Client: Which surface of thioredoxin from Entomospira does this nanobody cover?

Target: MVKHLTKETFQAAIDEDKLTMVDFWAEWCGPCRMLGPVLDDIAKTMSDKVSVCKVNTDLEQELAMRYNISSIPCVIYFRKGEALRASLGFKPKENFVKEIDELLGK

Starting nanobody: QVQLQESGGGLVQAGGSLRLSCAASGSISSFDRLGWYRQAPGKQRELVAVILDGVTIYADSVKGRFTISRDNAKNTVYLQMDSLRPEDTAVYYCNAGDSRKPSERYWGQGTQVTVSS

A model of the two together, with the target as the first chain:
């Protein structure tokens, strides 16, 4: 299941030992809407490897400013509170699967 | 194996500027994670700035004052530090790595920055 984060829930989500991918998005963003189904599929099929989260940049402007989000969709990978890698723009599932596996050392 | 060496630290008055350099012994062009961290006495090491491929993240305390950059031709990472404050006093560490090889993360030995009021 894709989790929707707020400024109150964000830190706990990224502090987990499990790899967490966070999609920074907005409703006006066409490519963000195209990415939604891709992330839903990853959340369903790779739940043992990665937690999938989203941050609405219009509702969570403080988080967007914290991470200097200037282009969306922007996916940032976290583990134990550390930002590990960024993935900019729309990409098909295959690209994210590869990134996830690389970060897990596969 | 890549070795990282920081330079450019020193003593500076508040409001001043310093430019830190981190020279790598090998190519950094394949590294997608390049960053600066700092540790003040009695505090934990904290992120200052990091380049994650095409995304740059700054700590809130330095945003607007510090700029991280890279020069792949010179195998060097920079931290331009402007409008320095006494609370920026710390040892600054360079960090570099390739997220595709998570065990290959490299740290420098650190350079002292001291900002006097």
């Amino acid at each position: 299941m894709v989790k929707h984060l707020t400024k109150e829930t964000f830190q706990a989500a990224i502090d987990e030992d499990k790899l967490t991918m966070v999609d920074f998005w907005a409703e006006w963003c066409g490519p963000c809407r195209m990415l939604g189904p891709v992330l839903d599929d990853i959340a369903k099929t790779m739940s043992d490897k990665v937690s999938v989260c989203k941050v609405n940049t219009d509702l969570e402007q403080e988080l967007a400013m914290r991470y200097n989000i200037s282009s969306i969709p922007c996916v940032i990978y976290f583990r134990k509170g550390e930002a590990l890698r960024a993935s900019l723009g729309f990409k098909p599932k295959e690209n994210f699967v590869k990134e996830i596996d690389e970060l897990l050392g596969k | 194996q890549v070795q990282l060496q920081e330079s450019g630290g020193g003593l500076v008055q508040a409001g001043g500027s310093l430019r830190l350099s981190c020279a790598a012994s090998g190519s950094i062009s394949s590294f997608d994670r390049l960053g600066w961290y700092r540790q003040a006495p009695g505090k934990q090491r904290e992120l200052v700035a990091v380049i994650l491929d095409g995304v740059t993240i700054y700590a809130d305390s330095v945003k607007g004052r510090f700029t991280i950059s890279r020069d792949n031709a010179k195998n060097t990472v920079y931290l331009q530090m402007d409008s320095l404050r006494p609370e920026d006093t710390a040892v600054y560490y360079c960090n570099a790595g390739d997220s595709r090889k998570p065990s290959e993360r490299y740290w420098g030995q650190g350079t002292q920055v001291t900002v006097s009021s």

Consultant: It lies along the target's strand from E82 to A86, reaching M65, Y67 and N68 on one side and the helix bearing E102 on the other. The patch mixes charged side chains, hydrophobic ones and exposed backbone. All structures and binding effects here are predictions from modelled interfaces, not measurements. Nanobody numbering runs sequentially along the chain.

Client: What does V55→L do in the binder's CDR2?

Consultant: The modelled interaction gets much stronger. Valine rests against the target's A86 and L88, whereas leucine keeps A86 and trades L88 for I76. Its extra reach probably suits this hydrophobic patch. The variant becomes the current lead.

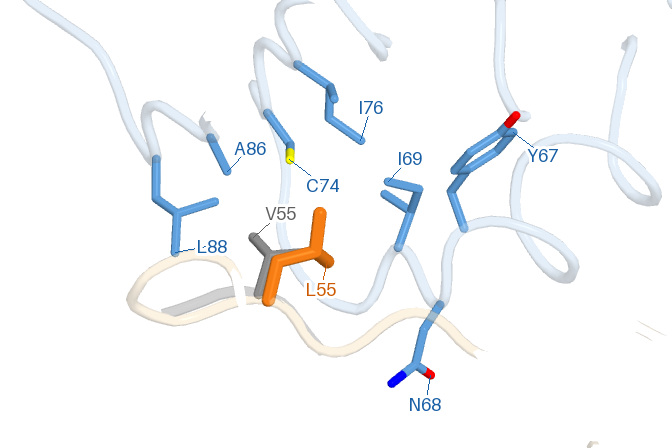
V55→L near the target's I76, A86 and L88, with the old side chain gray, the new one orange and target residues blue. Each close-up shows one of several predicted models, with close polar atoms joined by dashes; the text goes by what most predictions agree on, which may be fewer bonds.

Client: And S99→F, in CDR3?

Consultant: That is computed to be strongly unfavorable. Serine lies against the target's R85 and hydrogen-bonds to it. Phenylalanine has no hydroxyl for that bond and only grazes the target's L84, E102 and L103, so its bulk seems to buy little. S99 stays.

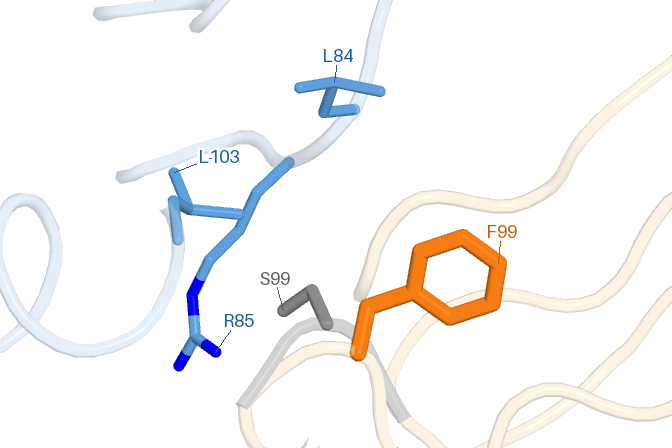
S99→F beside the target's L84, R85 and L103.

Client: How about D32→E in CDR1 with R100→K in CDR3?

Consultant: The modelled interaction gets much weaker, and neither mutation is kept. In the current lead, D32 brushes the target's R85 and R100 rests on its E102. The variant cannot be placed reliably, so there are no new contacts to explain the result. Preserving both charges is evidently not enough.

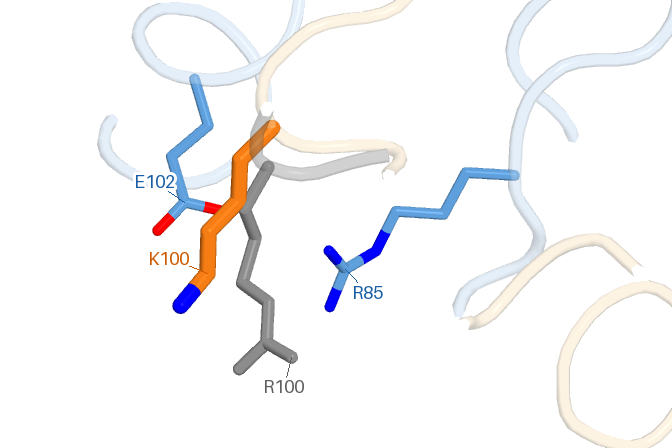
R100→K near the target's R85 and E102.

Client: What happens with S99→Y?

Consultant: It is computed to be very unfavorable, so serine remains. Tyrosine has a hydroxyl, but on a distant ring, and it merely skims the target's R85 and L103 without serine's hydrogen bond. The binder's R33 also stops packing against the target's E82. Size and placement seem to matter as well as polarity.

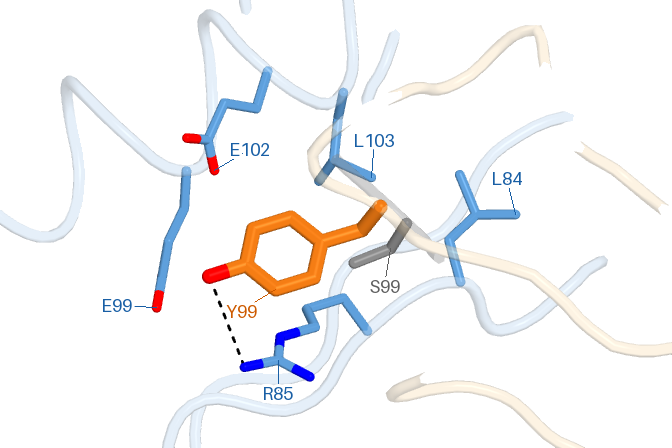
S99→Y among the target's L84, R85, E99, E102 and L103.

Client: Suppose D32→E comes with L55→T?

Consultant: The pair makes the modelled interaction far weaker and is dropped. No dependable pose emerges. Threonine is shorter and more polar than the leucine lying on the target's I76 and A86, which could hurt, but D32→E appears in both unplaceable variants so far. The causes cannot be separated.

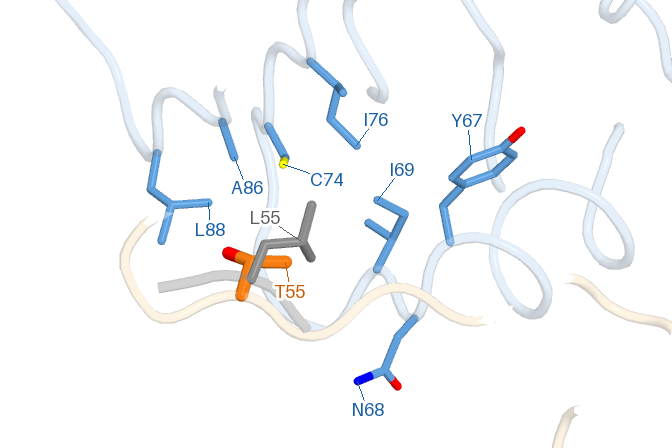
L55→T near the target's Y67, I76, A86 and L88.

Client: What about D32→N with S103→D in CDR3?

Consultant: Together they are computed to be highly favorable, and both enter the current lead. Where aspartate only brushes the target's R85, asparagine hydrogen-bonds to the backbone of its L84. An amide can donate a hydrogen bond, which a charged carboxylate cannot. Binder position 103 has no steady contact before or after.

Elsewhere, the binder's D53 gains packing and a backbone hydrogen bond at the target's A86, and S99 gains packing on the target's L103, while R33 loses it on the target's L84. Better engagement of the strand is a plausible reason, though neither mutation is tested alone.

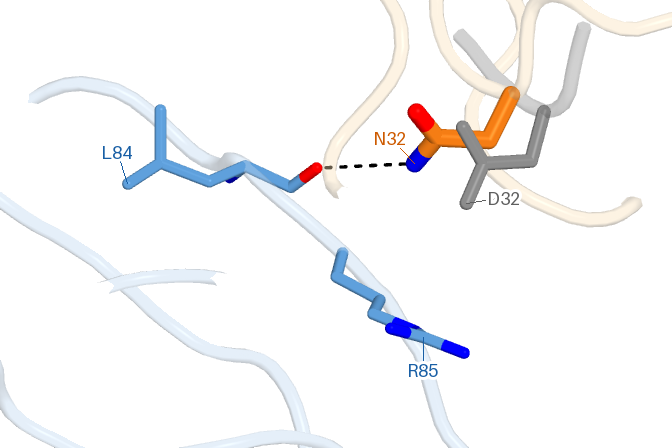
D32→N beside the target's L84 and R85.

Client: Next, I57→P in CDR2 with K101→T in CDR3?

Consultant: The modelled interaction weakens sharply, leaving the current lead unchanged. Proline sits on the target's Y67 as isoleucine does, and binder position 101 has no steady contact either way. The binder's L52 gains packing on the target's A86, and D103 a salt bridge to its R79. However, the binder's Y37 loses its hydrogen bond to the target's E82, and S99 loses both its bond to R85 and its packing on L103. Those losses may outweigh the gains.

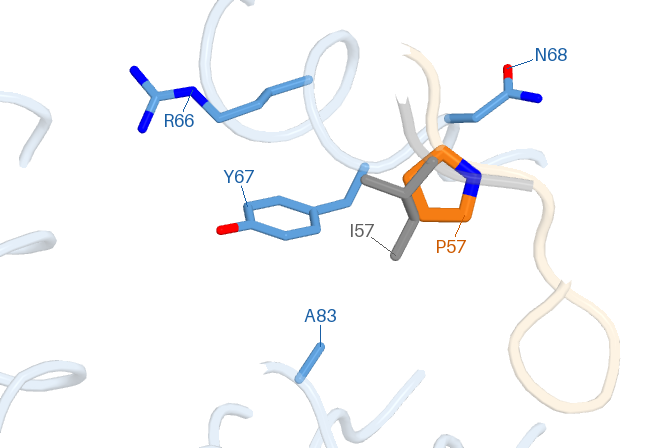
I57→P near the target's R66, Y67 and N68.

Client: And S99→F combined with R105→S, both in CDR3?

Consultant: That combination is computed to be very unfavorable and is set aside. F99 touches the target's R85 but lacks serine's hydrogen bond and its contact with L103. At binder position 105, a salt bridge to the target's E82 becomes a hydrogen bond. The binder's N32 and R33 lose their bonds to the strand backbone, although Y37 gains one. The result belongs to the pair.

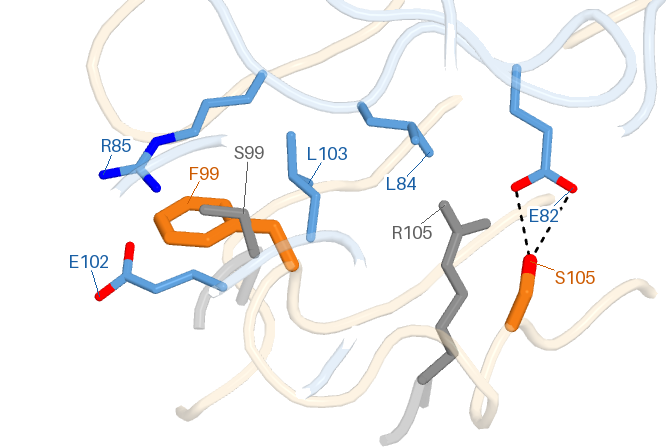
S99→F and R105→S near the target's E82, R85 and L103.

Client: What does S99→F do alone on this lead?

Consultant: The modelled interaction gets weaker, though less drastically. Again the ring contacts the target's R85 without a hydrogen bond. The binder's N32 loses its bond to the target's L84 backbone, and D53 loses hold of A86. A large ring here may disturb how neighboring loops meet the strand, and S99 is retained.

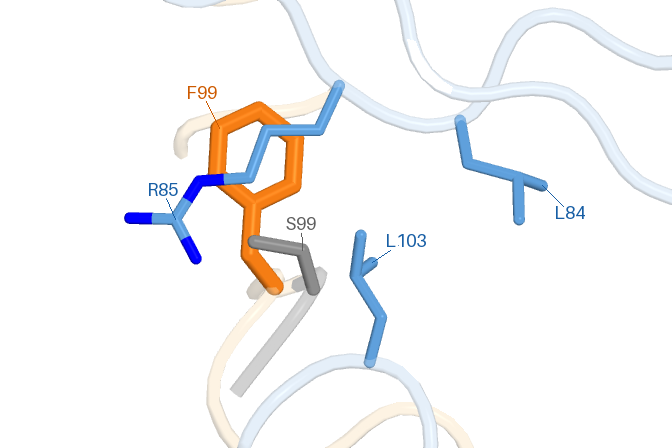
S99→F next to the target's L84, R85 and L103.

Client: How does R105→N fare?

Consultant: It is computed to be strongly unfavorable and is not adopted. Asparagine hydrogen-bonds to the target's E82 in place of arginine's salt bridge. The binder's R33 also loses its salt bridge and packing with E82, plus its bond to the target's A83 backbone. Despite new contacts from the binder's R33, Y37 and L52, E82 is left with neither arginine partner, which may be the cost.

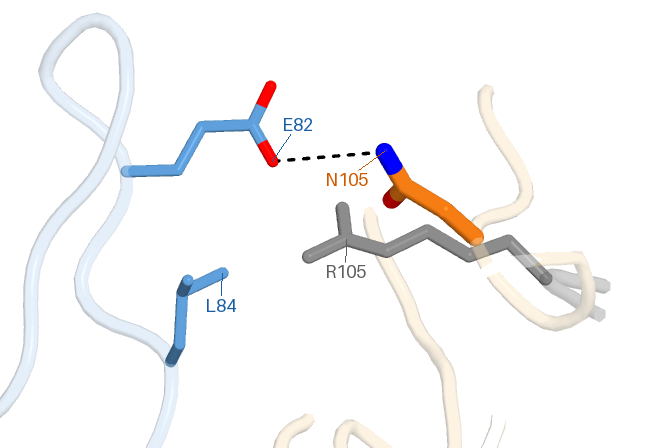
R105→N by the target's E82 and L84.

Client: And I57→P by itself?

Consultant: The modelled interaction again gets much weaker, so proline needs no help from K101→T to do harm. Contact with the target's Y67 persists, and the binder's T56 gains a hydrogen bond to its N68. Yet the binder's Y37 again loses its bond to the target's E82, and S99 its packing on L103. Proline's constrained backbone might alter how the binder sits. I57 stays.

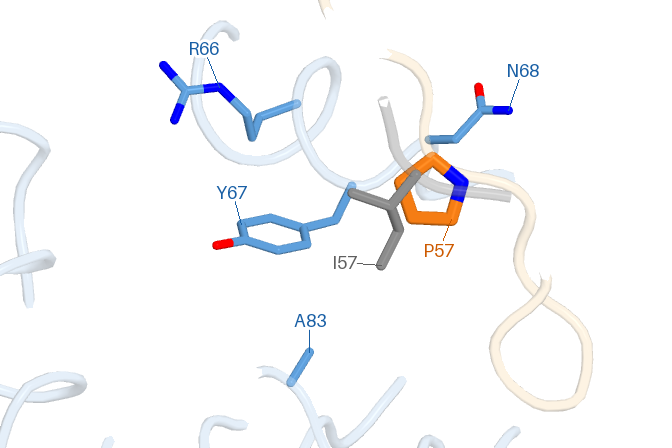
I57→P alongside the target's R66, Y67 and A83.

Client: What if K101→T is paired with R105→S?

Consultant: This pairing is computed to be favorable, and it becomes the current lead. T101, like the lysine, makes no steady contact. S105 hydrogen-bonds to the target's E82 instead of forming a salt bridge. The binder's R33 moves its backbone bond from the target's A83 to L84 and its packing from E82 to L84, while Y37 swaps its hydrogen bond with E82 for packing.

Unlike in the R105→N round, R33 keeps its salt bridge to E82, which may make the loss of the other arginine tolerable. Neither mutation earns separate credit.

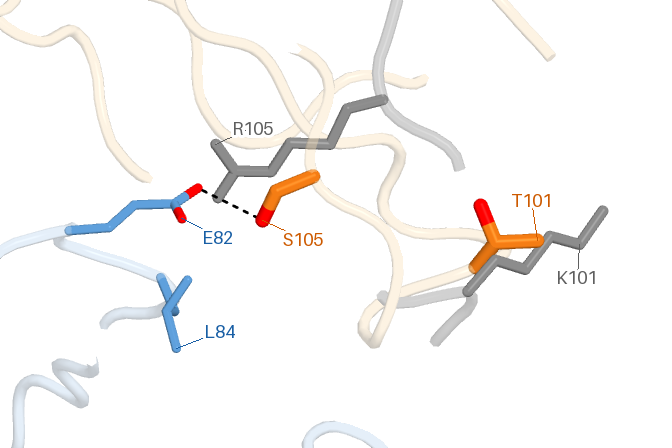
R105→S and K101→T, with the target's E82 and L84.

Client: What comes of N32→G with T56→D in CDR2?

Consultant: A much weaker modelled interaction, with no trustworthy pose, so both are discarded. Glycine removes the amide that can bond to the target's L84 backbone, and aspartate adds a charge where threonine lightly touches the target's N68. Either might matter, but there are no new contacts to judge by.

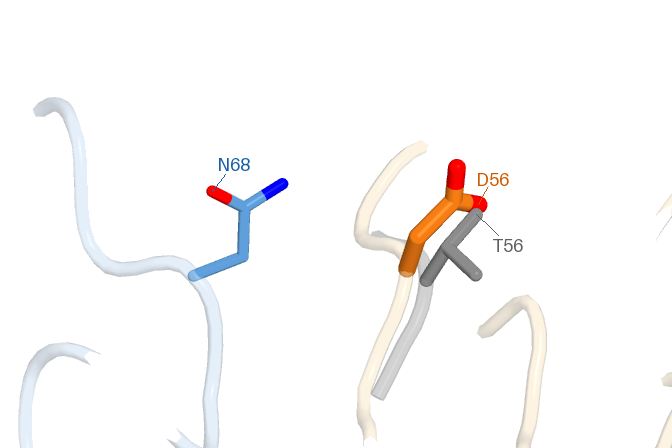
T56→D near the target's N68.

Client: What about going back with L55→V?

Consultant: The reversal is computed to be highly unfavorable, and leucine stays. In this lead it touches the target's Y67, N68, I76 and A86 only lightly, while valine just brushes N68 and L88. Such faint contacts hardly explain the size of the effect, but the direction agrees with the first round.

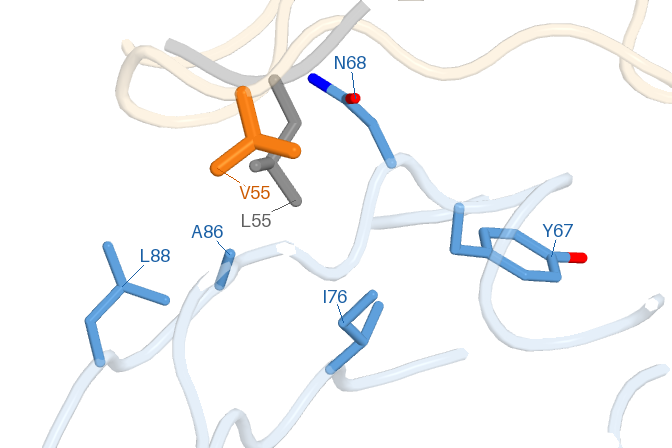
L55→V near the target's Y67, N68, I76, A86 and L88.

Client: And I57→L together with S105→R?

Consultant: The modelled interaction weakens greatly, and the current lead stands. Leucine still lies on the target's Y67 and arginine restores the salt bridge to its E82, but the binder shifts position. Its R33 leaves the target's L84 for E82 and the A83 backbone, Y37 stops packing on E82, and L55 picks up the target's C74. An added salt bridge need not help when the surrounding fit changes, though either mutation could be responsible.

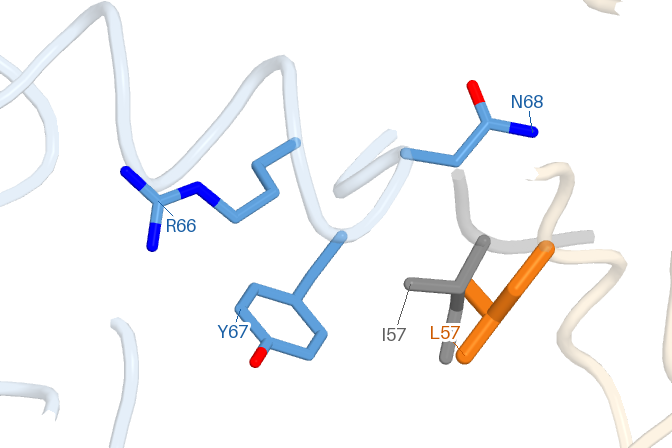
I57→L beside the target's R66, Y67 and N68.

Client: How about R33→F in CDR1 with P102→R in CDR3?

Consultant: They are computed to be strongly unfavorable and are rejected. The binder's R33 forms a salt bridge with the target's E82, packs on L84 and bonds to its backbone. Phenylalanine's side chain could offer only the packing. Arginine, meanwhile, replaces a rigid proline resting on the target's E102. With no reliable pose, these remain possible explanations only.

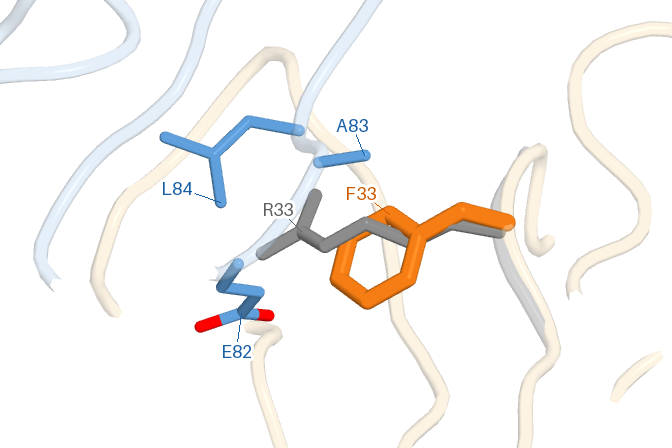
R33→F near the target's E82, A83 and L84, with the variant laid onto the earlier design's pose.

Client: Which design comes out best overall?

Consultant: The one carrying D32→N, V55→L, K101→T, S103→D and R105→S. Its predicted binding is far stronger than the start's, and its interface is modelled with confidence.

Final nanobody: QVQLQESGGGLVQAGGSLRLSCAASGSISSFNRLGWYRQAPGKQRELVAVILDGLTIYADSVKGRFTISRDNAKNTVYLQMDSLRPEDTAVYYCNAGDSRTPDESYWGQGTQVTVSS

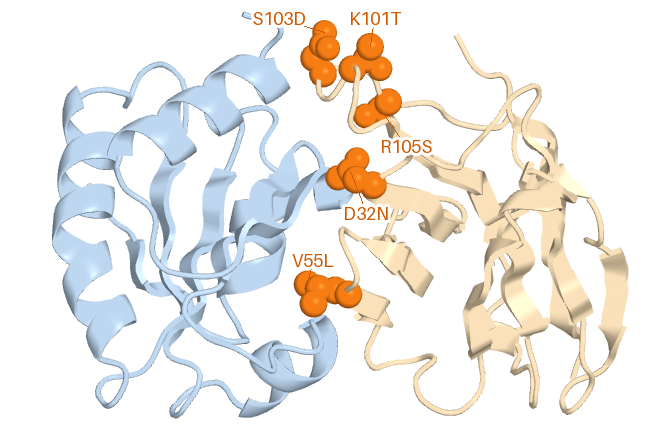
The whole final complex, with the target pale blue, the binder pale orange and side chains that differ from the start as orange spheres.

Client: So what does this target want from a binder?

Consultant: The predictions favor close engagement of the target's strand from E82 to A86. Its backbone takes hydrogen bonds from the binder's N32, R33, Y37 and D53, while L52 lies along it. The target's E82 is met by a positive R33, polar N95 and S105, and aromatic Y37 and W107. At the edges, the binder's I57 covers the target's Y67, D60 pairs with R66, and P102 and D103 rest on the helix end. Several of these positions are never varied, so their support comes from contacts alone.

The clearest preferences in the binder are leucine over valine at 55, small polar serine over aromatics at 99, and isoleucine over proline at 57. A neutral amide at 32 and serine at 105 are favored as parts of pairs. The predictions argue against asparagine at 105 and against leaving the target's E82 without a positive partner, and they suggest caution with glutamate or glycine at 32 and phenylalanine at 33, each seen only alongside another mutation.